The target was a glutathione S-transferase (GST) C-terminal domain-containing protein from flowering plants (Mesangiospermae). Its site was largely helical, with hydrophobic side chains bordered by charged ones.

Target sequence: MPTLATPSSLLLTRRLLAVRTFSTSSAGYSTTTTVEMARSALDEVTDTGAFDRSPSTFRSSVSSDASARFTPVPGRYHLYVSYACPWASRCLAFLKLKGLDHAIGVTAVKPIFERTKETDDHLGWVFPTTADEEPGAEPDPFNGAKSVRELYEIASPNYAGKPTVPVLWDKQLKTVVNNESSEIIRMLNTEFNNIAGNPGLDLYPVHLRASINEINELVYDAINNGVYKCGFAKQQGPYDEAVTRLYEALDKCEEILGKQPYICGNQLTEADIRLFVTLIRFDEVRILAGKEVLQIILQ

Starting minibinder, 81 residues: DEDDAEDAEEERGVRTLADYLRYAIRRLKRLLRHAPTPEDYQLAQQYIAAARQDIRRRGGRGASRFSFRRFRELKAERRAR

Folding the sequences together gives this model.
Amino acid sequence: MPTLATPSSLLLTRRLLAVRTFSTSSAGYSTTTTVEMARSALDEVTDTGAFDRSPSTFRSSVSSDASARFTPVPGRYHLYVSYACPWASRCLAFLKLKGLDHAIGVTAVKPIFERTKETDDHLGWVFPTTADEEPGAEPDPFNGAKSVRELYEIASPNYAGKPTVPVLWDKQLKTVVNNESSEIIRMLNTEFNNIAGNPGLDLYPVHLRASINEINELVYDAINNGVYKCGFAKQQGPYDEAVTRLYEALDKCEEILGKQPYICGNQLTEADIRLFVTLIRFDEVRILAGKEVLQIILQ
Amino acid sequence: DEDDAEDAEEERGVRTLADYLRYAIRRLKRLLRHAPTPEDYQLAQQYIAAARQDIRRRGGRGASRFSFRRFRELKAERRAR
Repeated sequence: MPTLATPSSLLLTRRLLAVRTFSTSSAGYSTTTTVEMARSALDEVTDTGAFDRSPSTFRSSVSSDASARFTPVPGRYHLYVSYACPWASRCLAFLKLKGLDHAIGVTAVKPIFERTKETDDHLGWVFPTTADEEPGAEPDPFNGAKSVRELYEIASPNYAGKPTVPVLWDKQLKTVVNNESSEIIRMLNTEFNNIAGNPGLDLYPVHLRASINEINELVYDAINNGVYKCGFAKQQGPYDEAVTRLYEALDKCEEILGKQPYICGNQLTEADIRLFVTLIRFDEVRILAGKEVLQIILQ
Repeated sequence: DEDDAEDAEEERGVRTLADYLRYAIRRLKRLLRHAPTPEDYQLAQQYIAAARQDIRRRGGRGASRFSFRRFRELKAERRAR
């Protein structure tokens, strides 16, 4: 009955807001950061999109099958993220909602691309030298890596792909299990339930999958990528196309959410989270709302 | 300003995830109304170039007078045409 669901909805909302609060701790430290973060945000969007480019390169699965190479052992896995990356924030949200943050550790990199090696011009995700250098970011606790690129090189010598976040890392085999956020969240949803704090929470329920997939496609193209298409557009034509699609998708989502408690019906799903992780980035810059908002996204 | 006051009032009414997502959608739409477009950046570049040329004509003295407030005023003037 409707009255029994309301307190549970408030609890889940508070957990999602806690993810937002954690994400905002890394805001705004230098003017040079804005330019480098803009290139980082563009590169991250194209890499994690995978639909217009080469797919993510590490696609192994954690499985509760005891014979699997990667089994859901508490303390075995680590998640590397950037708070500037909505795809990585997607994984953080799942980790907290499923109650897995005690079993899977998290390390955030610095929120801007920097040089990853002295010998070439590659810009990418780097770890701070000390835990105090960048709020929310910390040195690699397990491998001494100075950049995410080095993690990929440990996993695959002479790695030539793009060294993206998120990274689901296996501390036991010292390798990248998976670097595709859409797959990582599916594993978090189901494969760790024997050790999860909220094992009954199913964010991709079978009966809603058609609806979830439909909304995810709209949200991915027009909203998740759409804000970056608007922010990086150099010509008015591409901007007008992207902003029109963005407004249309936002209006559709707003209408749906006015009629039901979640974007796909009466229960929280991954579709709500995929929408949330882009939208929260604009709330994180409310103090700067009287300034150039899309430039803040590009920092 | 008026948009900031609206955002603060709406946030106080947020009770559920749907309330928050709708609030965040409306906030993004309001922010987009004021976001610079590619044409706005082209105008800003012209404004900066003109200001730098004026400073050179005066012997290279004087601070840059670029401000986001003045840029927004020029943007509004151009769109009114």

Nothing was tested at the bench; all structures and effects on binding were computed.

## Trial 1: D7P+L21R

Binder D7, in helix 1, grazed target R286, while L21, in helix 2, lay against target L257 and F276. The variant was predicted to be affinity-lowering. The binder adopted another pose, with P7 free and R21 against target I112. A charged side chain probably suited the original hydrophobic patch poorly, although proline may also have disturbed helix 1.

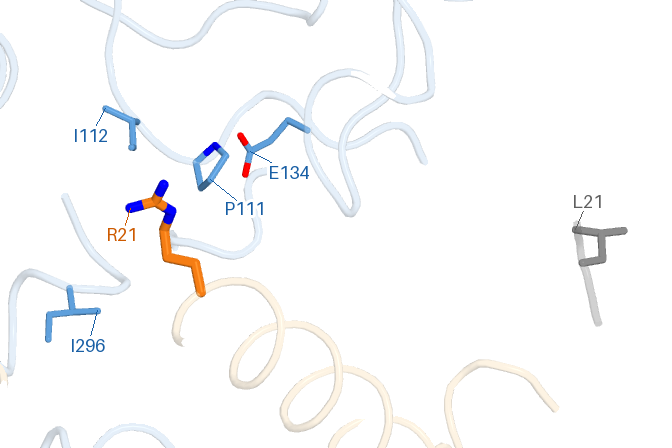
L21R in the new pose, with the old side chain gray, the new one orange and target P111, I112, E134 and I296 blue. Dashes in these pictures mark polar contacts in a single prediction; a bond that most other predictions lack is treated as absent in the text.

## Trial 2: K29A+F68Y

Binder K29 rested on target Y247 and L250 and formed salt bridges with D251 and E254; binder F68 had no stable contact. Predicted affinity fell sharply. No reliable pose emerged, plausibly because alanine lacked both the charge and the long aliphatic stem of lysine.

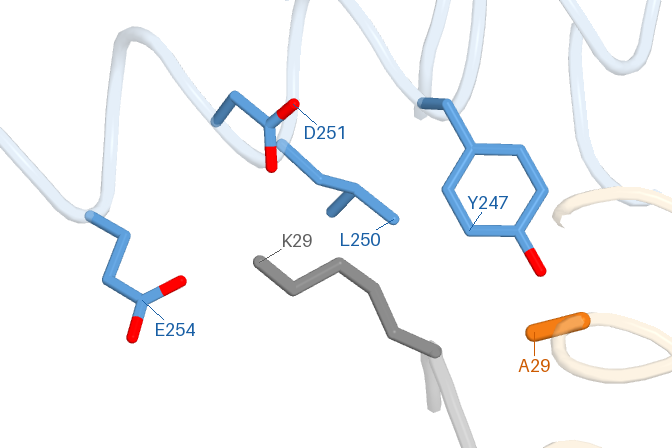
K29A overlaid on the parent pose, beside target Y247, L250, D251 and E254.

## Trial 3: A18F+K29I

The salt-bridging lysine was replaced together with binder A18, which touched target L257 and P261. The pair appeared highly detrimental to modelled binding. The binder could not be placed with confidence. Isoleucine could not pair with the target's acids, and phenylalanine may have crowded the space around position 18.

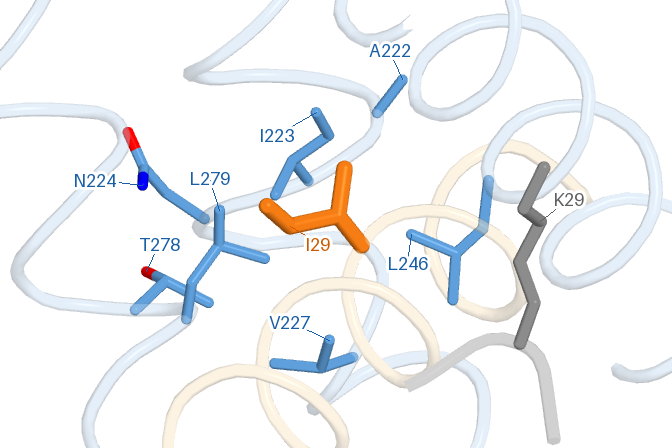
K29I overlaid on the parent pose, with target residues including I223, V227, L246 and L279.

## Trial 4: L28F+I55L

Binder L28 sat against target L250 and F282, whereas I55, in helix 3, had no lasting partner. The variant was predicted to be strongly affinity-lowering. In a different pose, F28 met target I280, R281 and E284, and L55 brushed target Y239, V243 and Y247. The aromatic ring may have been too bulky for the leucine's place.

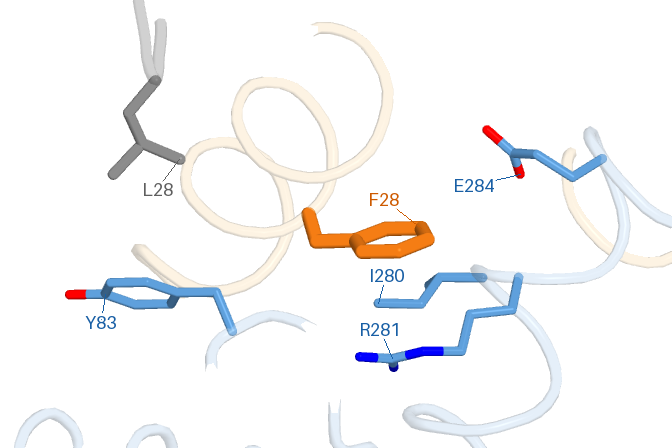
L28F in the new pose, with target Y83, I280, R281 and E284.

## Trial 5: D7E+L21Q

These mutations again altered binder D7, near target R286, and L21, on target L257 and F276. Computed affinity dropped steeply. The binder relocated, leaving E7 without a steady partner and Q21 on target P111. Together with trial 1, this suggested that position 21 needed a nonpolar side chain.

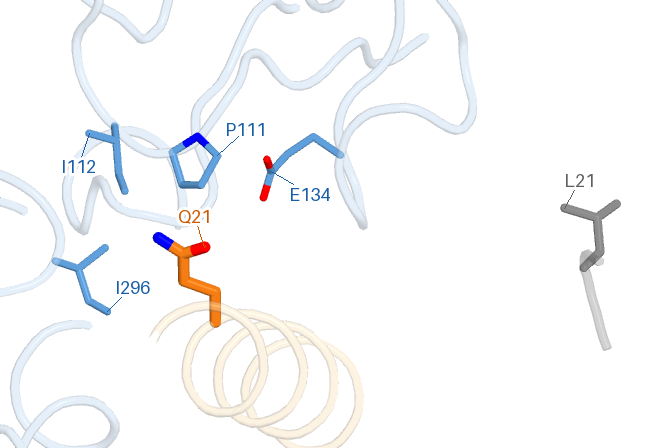
L21Q in the new pose, with target P111, I112, E134 and I296.

## Trial 6: L17W+R27Q

In helix 2, binder L17 contacted target T13, L16, Y262 and D272. Binder R27 hydrogen-bonded to the backbone of target F282 and lay against D283 and the like-charged R286. The pair appeared beneficial to predicted binding, and the variant became the parent.

The pose shifted, and W17 spread across target Y262, L268, D272, I273, F276, V293 and I297, while Q27 only grazed target D283. Binder A35 and P36 gained backbone hydrogen bonds to target Y239 and Q236, respectively. Either broader hydrophobic packing or relief of repulsion between the arginines could have explained the gain.

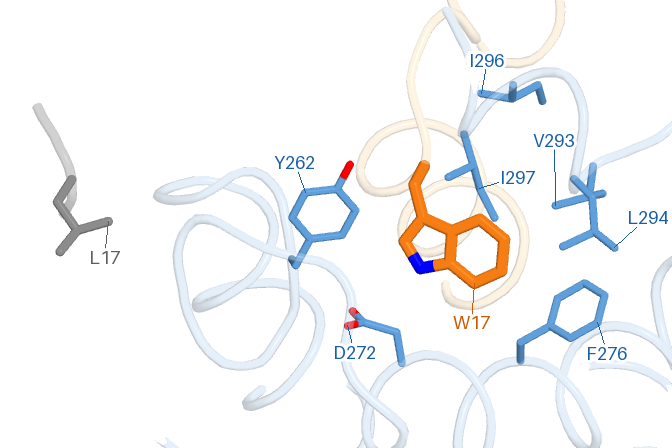
L17W in the new pose, with target residues including Y262, F276, V293 and I297.

## Trial 7: T37S+Y41F

Binder T37, in a loop, lightly touched target Q236 and Y239. Binder Y41, in helix 3, hydrogen-bonded to the backbone of target V227 and rested on C230, G231, Y239 and F282. The model classed the variant as affinity-lowering. In a new pose, S37 brushed target L97, and F41 met target L97, L268, I273 and F276. Losing the tyrosine hydroxyl may have removed an anchor for helix 3.

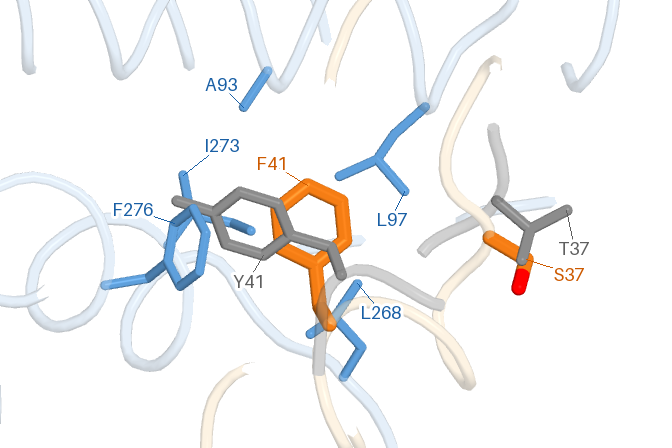
T37S+Y41F in the new pose, with target A93, L97, L268, I273 and F276.

## Trial 8: Y20F+K29S

Binder Y20 touched target F276 and V293 and hydrogen-bonded to D283, while K29 still bridged target D251 and E254. Predicted affinity went down markedly. No dependable pose was found, perhaps because both mutations removed polar links that held helix 2 in register.

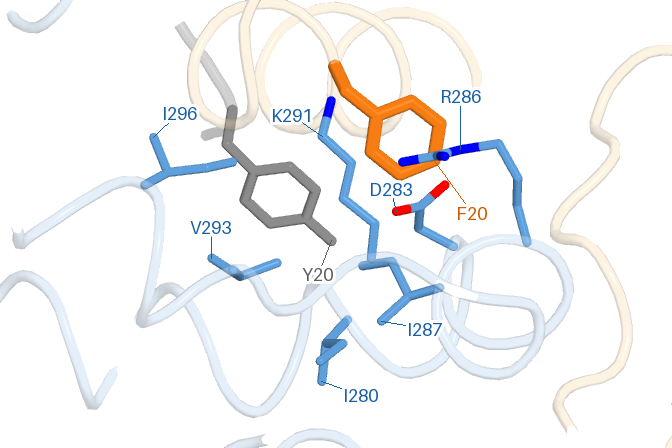
Y20F overlaid on the parent pose, with target residues including D283, R286, V293 and I296.

## Trial 9: W17S+L32I

Binder W17 covered the patch around target Y262 and F276, and L32 leaned on target L246 and Y247. The pair appeared very harmful to computed binding. The binder's placement became uncertain. Serine probably left the patch uncovered, and β-branched isoleucine may have fitted helix 2 less well.

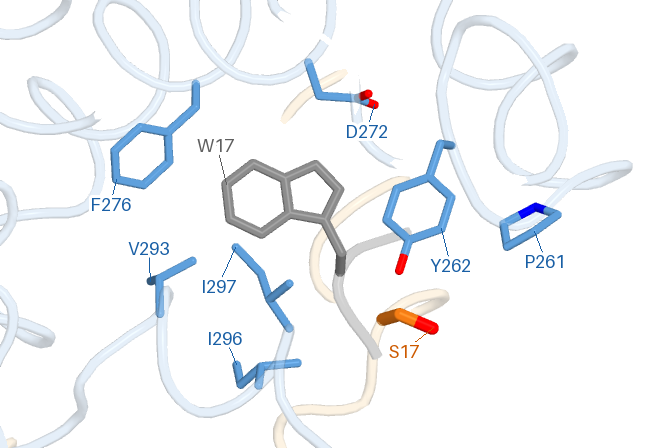
W17S overlaid on the parent pose, with target residues including Y262, D272, F276 and I297.

## Trial 10: L21G+Y23L

Binder L21 lay on target L257 and F276, whereas Y23 only skimmed target D283 and R286. The variant was predicted to be severely affinity-lowering. It had no convincing pose. Glycine likely removed hydrophobic packing and loosened the helix, though a contribution from Y23L could not be excluded.

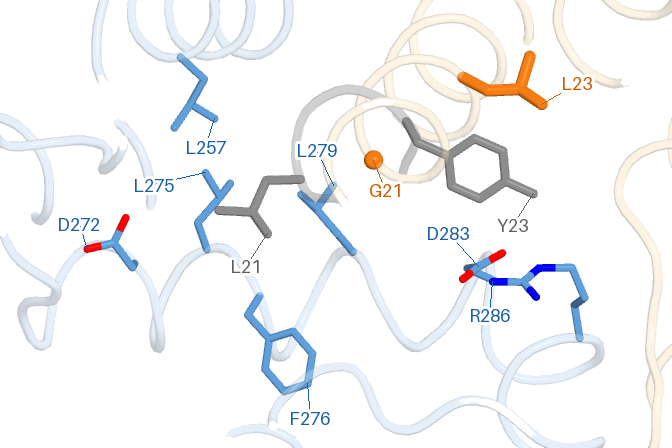
L21G+Y23L overlaid on the parent pose, with target residues including L257, F276, D283 and R286.

## Trial 11: W17L+R58N

Binder W17, on the patch around target Y262 and F276, reverted to leucine, and R58, in helix 3 without a stable contact, became asparagine. Predicted affinity rose, and this variant became the parent.

L17 touched target Y262, D272 and I297, and N58 remained unengaged. As the pose shifted, binder R33, A51 and R52 gained packing against target Y247, E284 and L288, respectively, while some contacts elsewhere lapsed. Tryptophan was evidently dispensable, but contacts at the mutated positions did not explain the improvement.

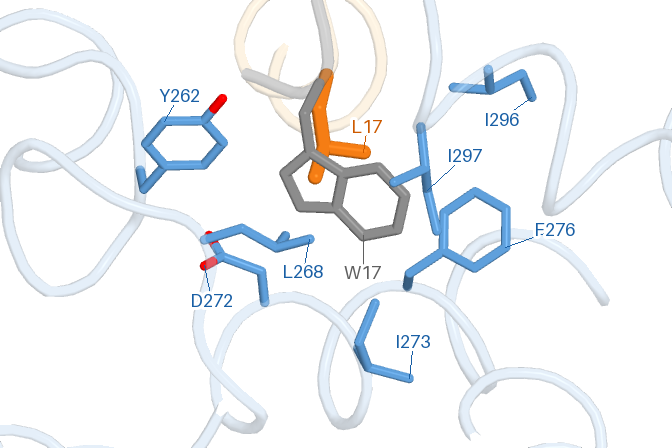
W17L, with target residues including Y262, D272, F276 and I297.

## Trial 12: L32K+E77D

Binder L32 nestled against target V243, L246 and Y247; E77, in helix 4, had no steady partner. The pair appeared detrimental to modelled binding. K32 retained target V243 and Y247 but lost L246, and in the shifted pose binder R33 and A51 parted from target Y247 and E284. Lysine's stem probably replaced leucine only imperfectly on this nonpolar surface.

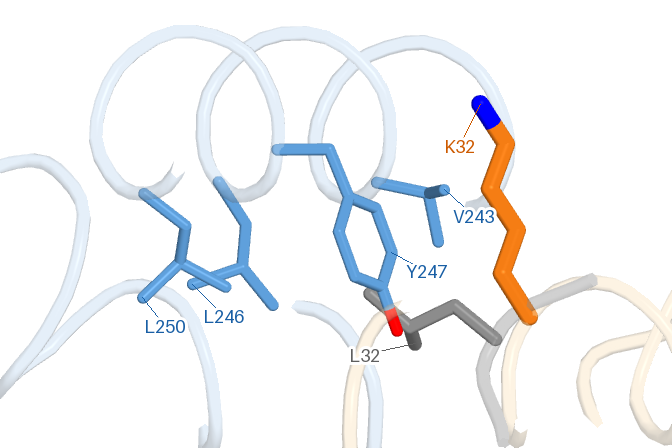
L32K, with target V243, L246, Y247 and L250.

## Trial 13: K29Q+L74M

Binder K29 paired with target D251 and E254, while L74, in helix 4, made no persistent contact. The model marked the variant as strongly affinity-lowering. No trustworthy pose resulted. Because glutamine is long and polar but neutral, the result pointed to a need for positive charge at position 29.

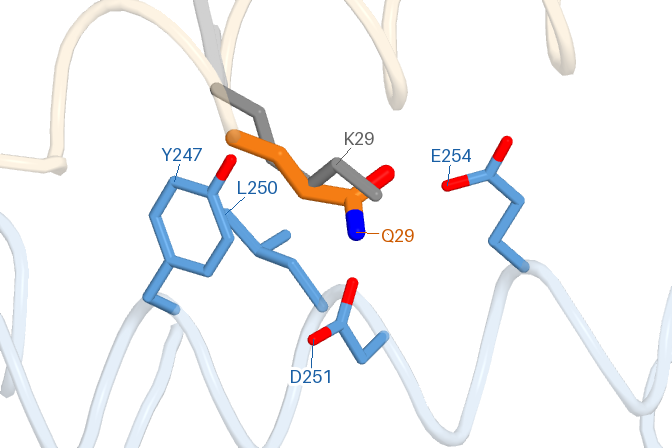
K29Q overlaid on the parent pose, beside target Y247, L250, D251 and E254.

## Trial 14: R22Q+L28P

Binder R22 lay along target L257 and G258, and L28 against target L250 and F282. Expected affinity declined greatly. The complex could not be modelled confidently, most likely because proline disrupted helix 2 within its binding face.

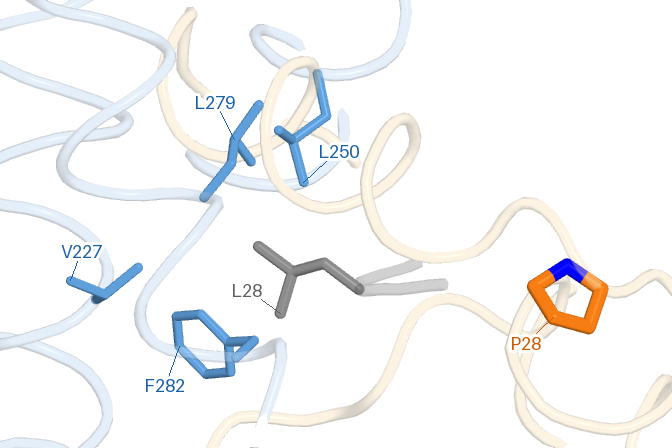
L28P overlaid on the parent pose, with target V227, L250, L279 and F282.

## The resulting design

The best design came from trial 11. It differed from the start only by R27Q+R58N and was predicted to bind far better, with a confidently modelled interface. Neither mutation was tried alone.

Final sequence: DEDDAEDAEEERGVRTLADYLRYAIRQLKRLLRHAPTPEDYQLAQQYIAAARQDIRRNGGRGASRFSFRRFRELKAERRAR

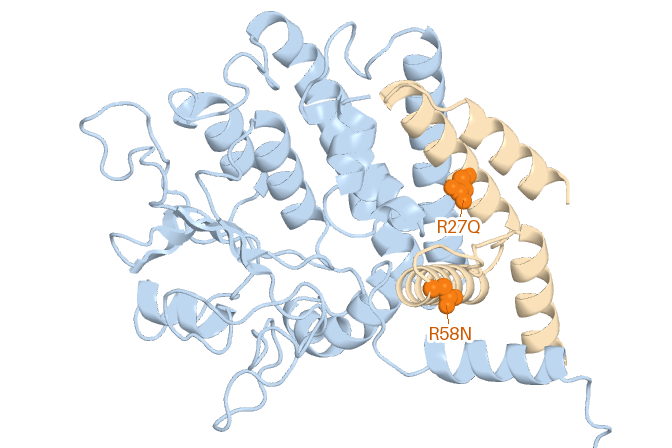
The final complex, with the target pale blue, the binder pale orange and the side chains of R27Q+R58N as orange spheres.

The predictions favored an intact helix 2 whose hydrophobic face, formed by binder L17, L21, A24, I25, L28 and L32, covered target Y262, L257, F276, L279, L250, F282 and L246. Polar anchors flanked it: binder K29 with target D251 and E254, binder Y20 with target D283, and binder Y41 with the backbone of target V227. Neutral amides were favored jointly at binder positions 27 and 58, the former perhaps by avoiding repulsion from target R286.

Since mutations came in pairs, the preferences at individual binder positions remained inferences. The predictions favored keeping a positive charge at 29, tyrosine hydroxyls at 20 and 41, and a sizeable hydrophobic residue at 17. They argued against polar residues or glycine at 21, phenylalanine or proline at 28, and lysine at 32.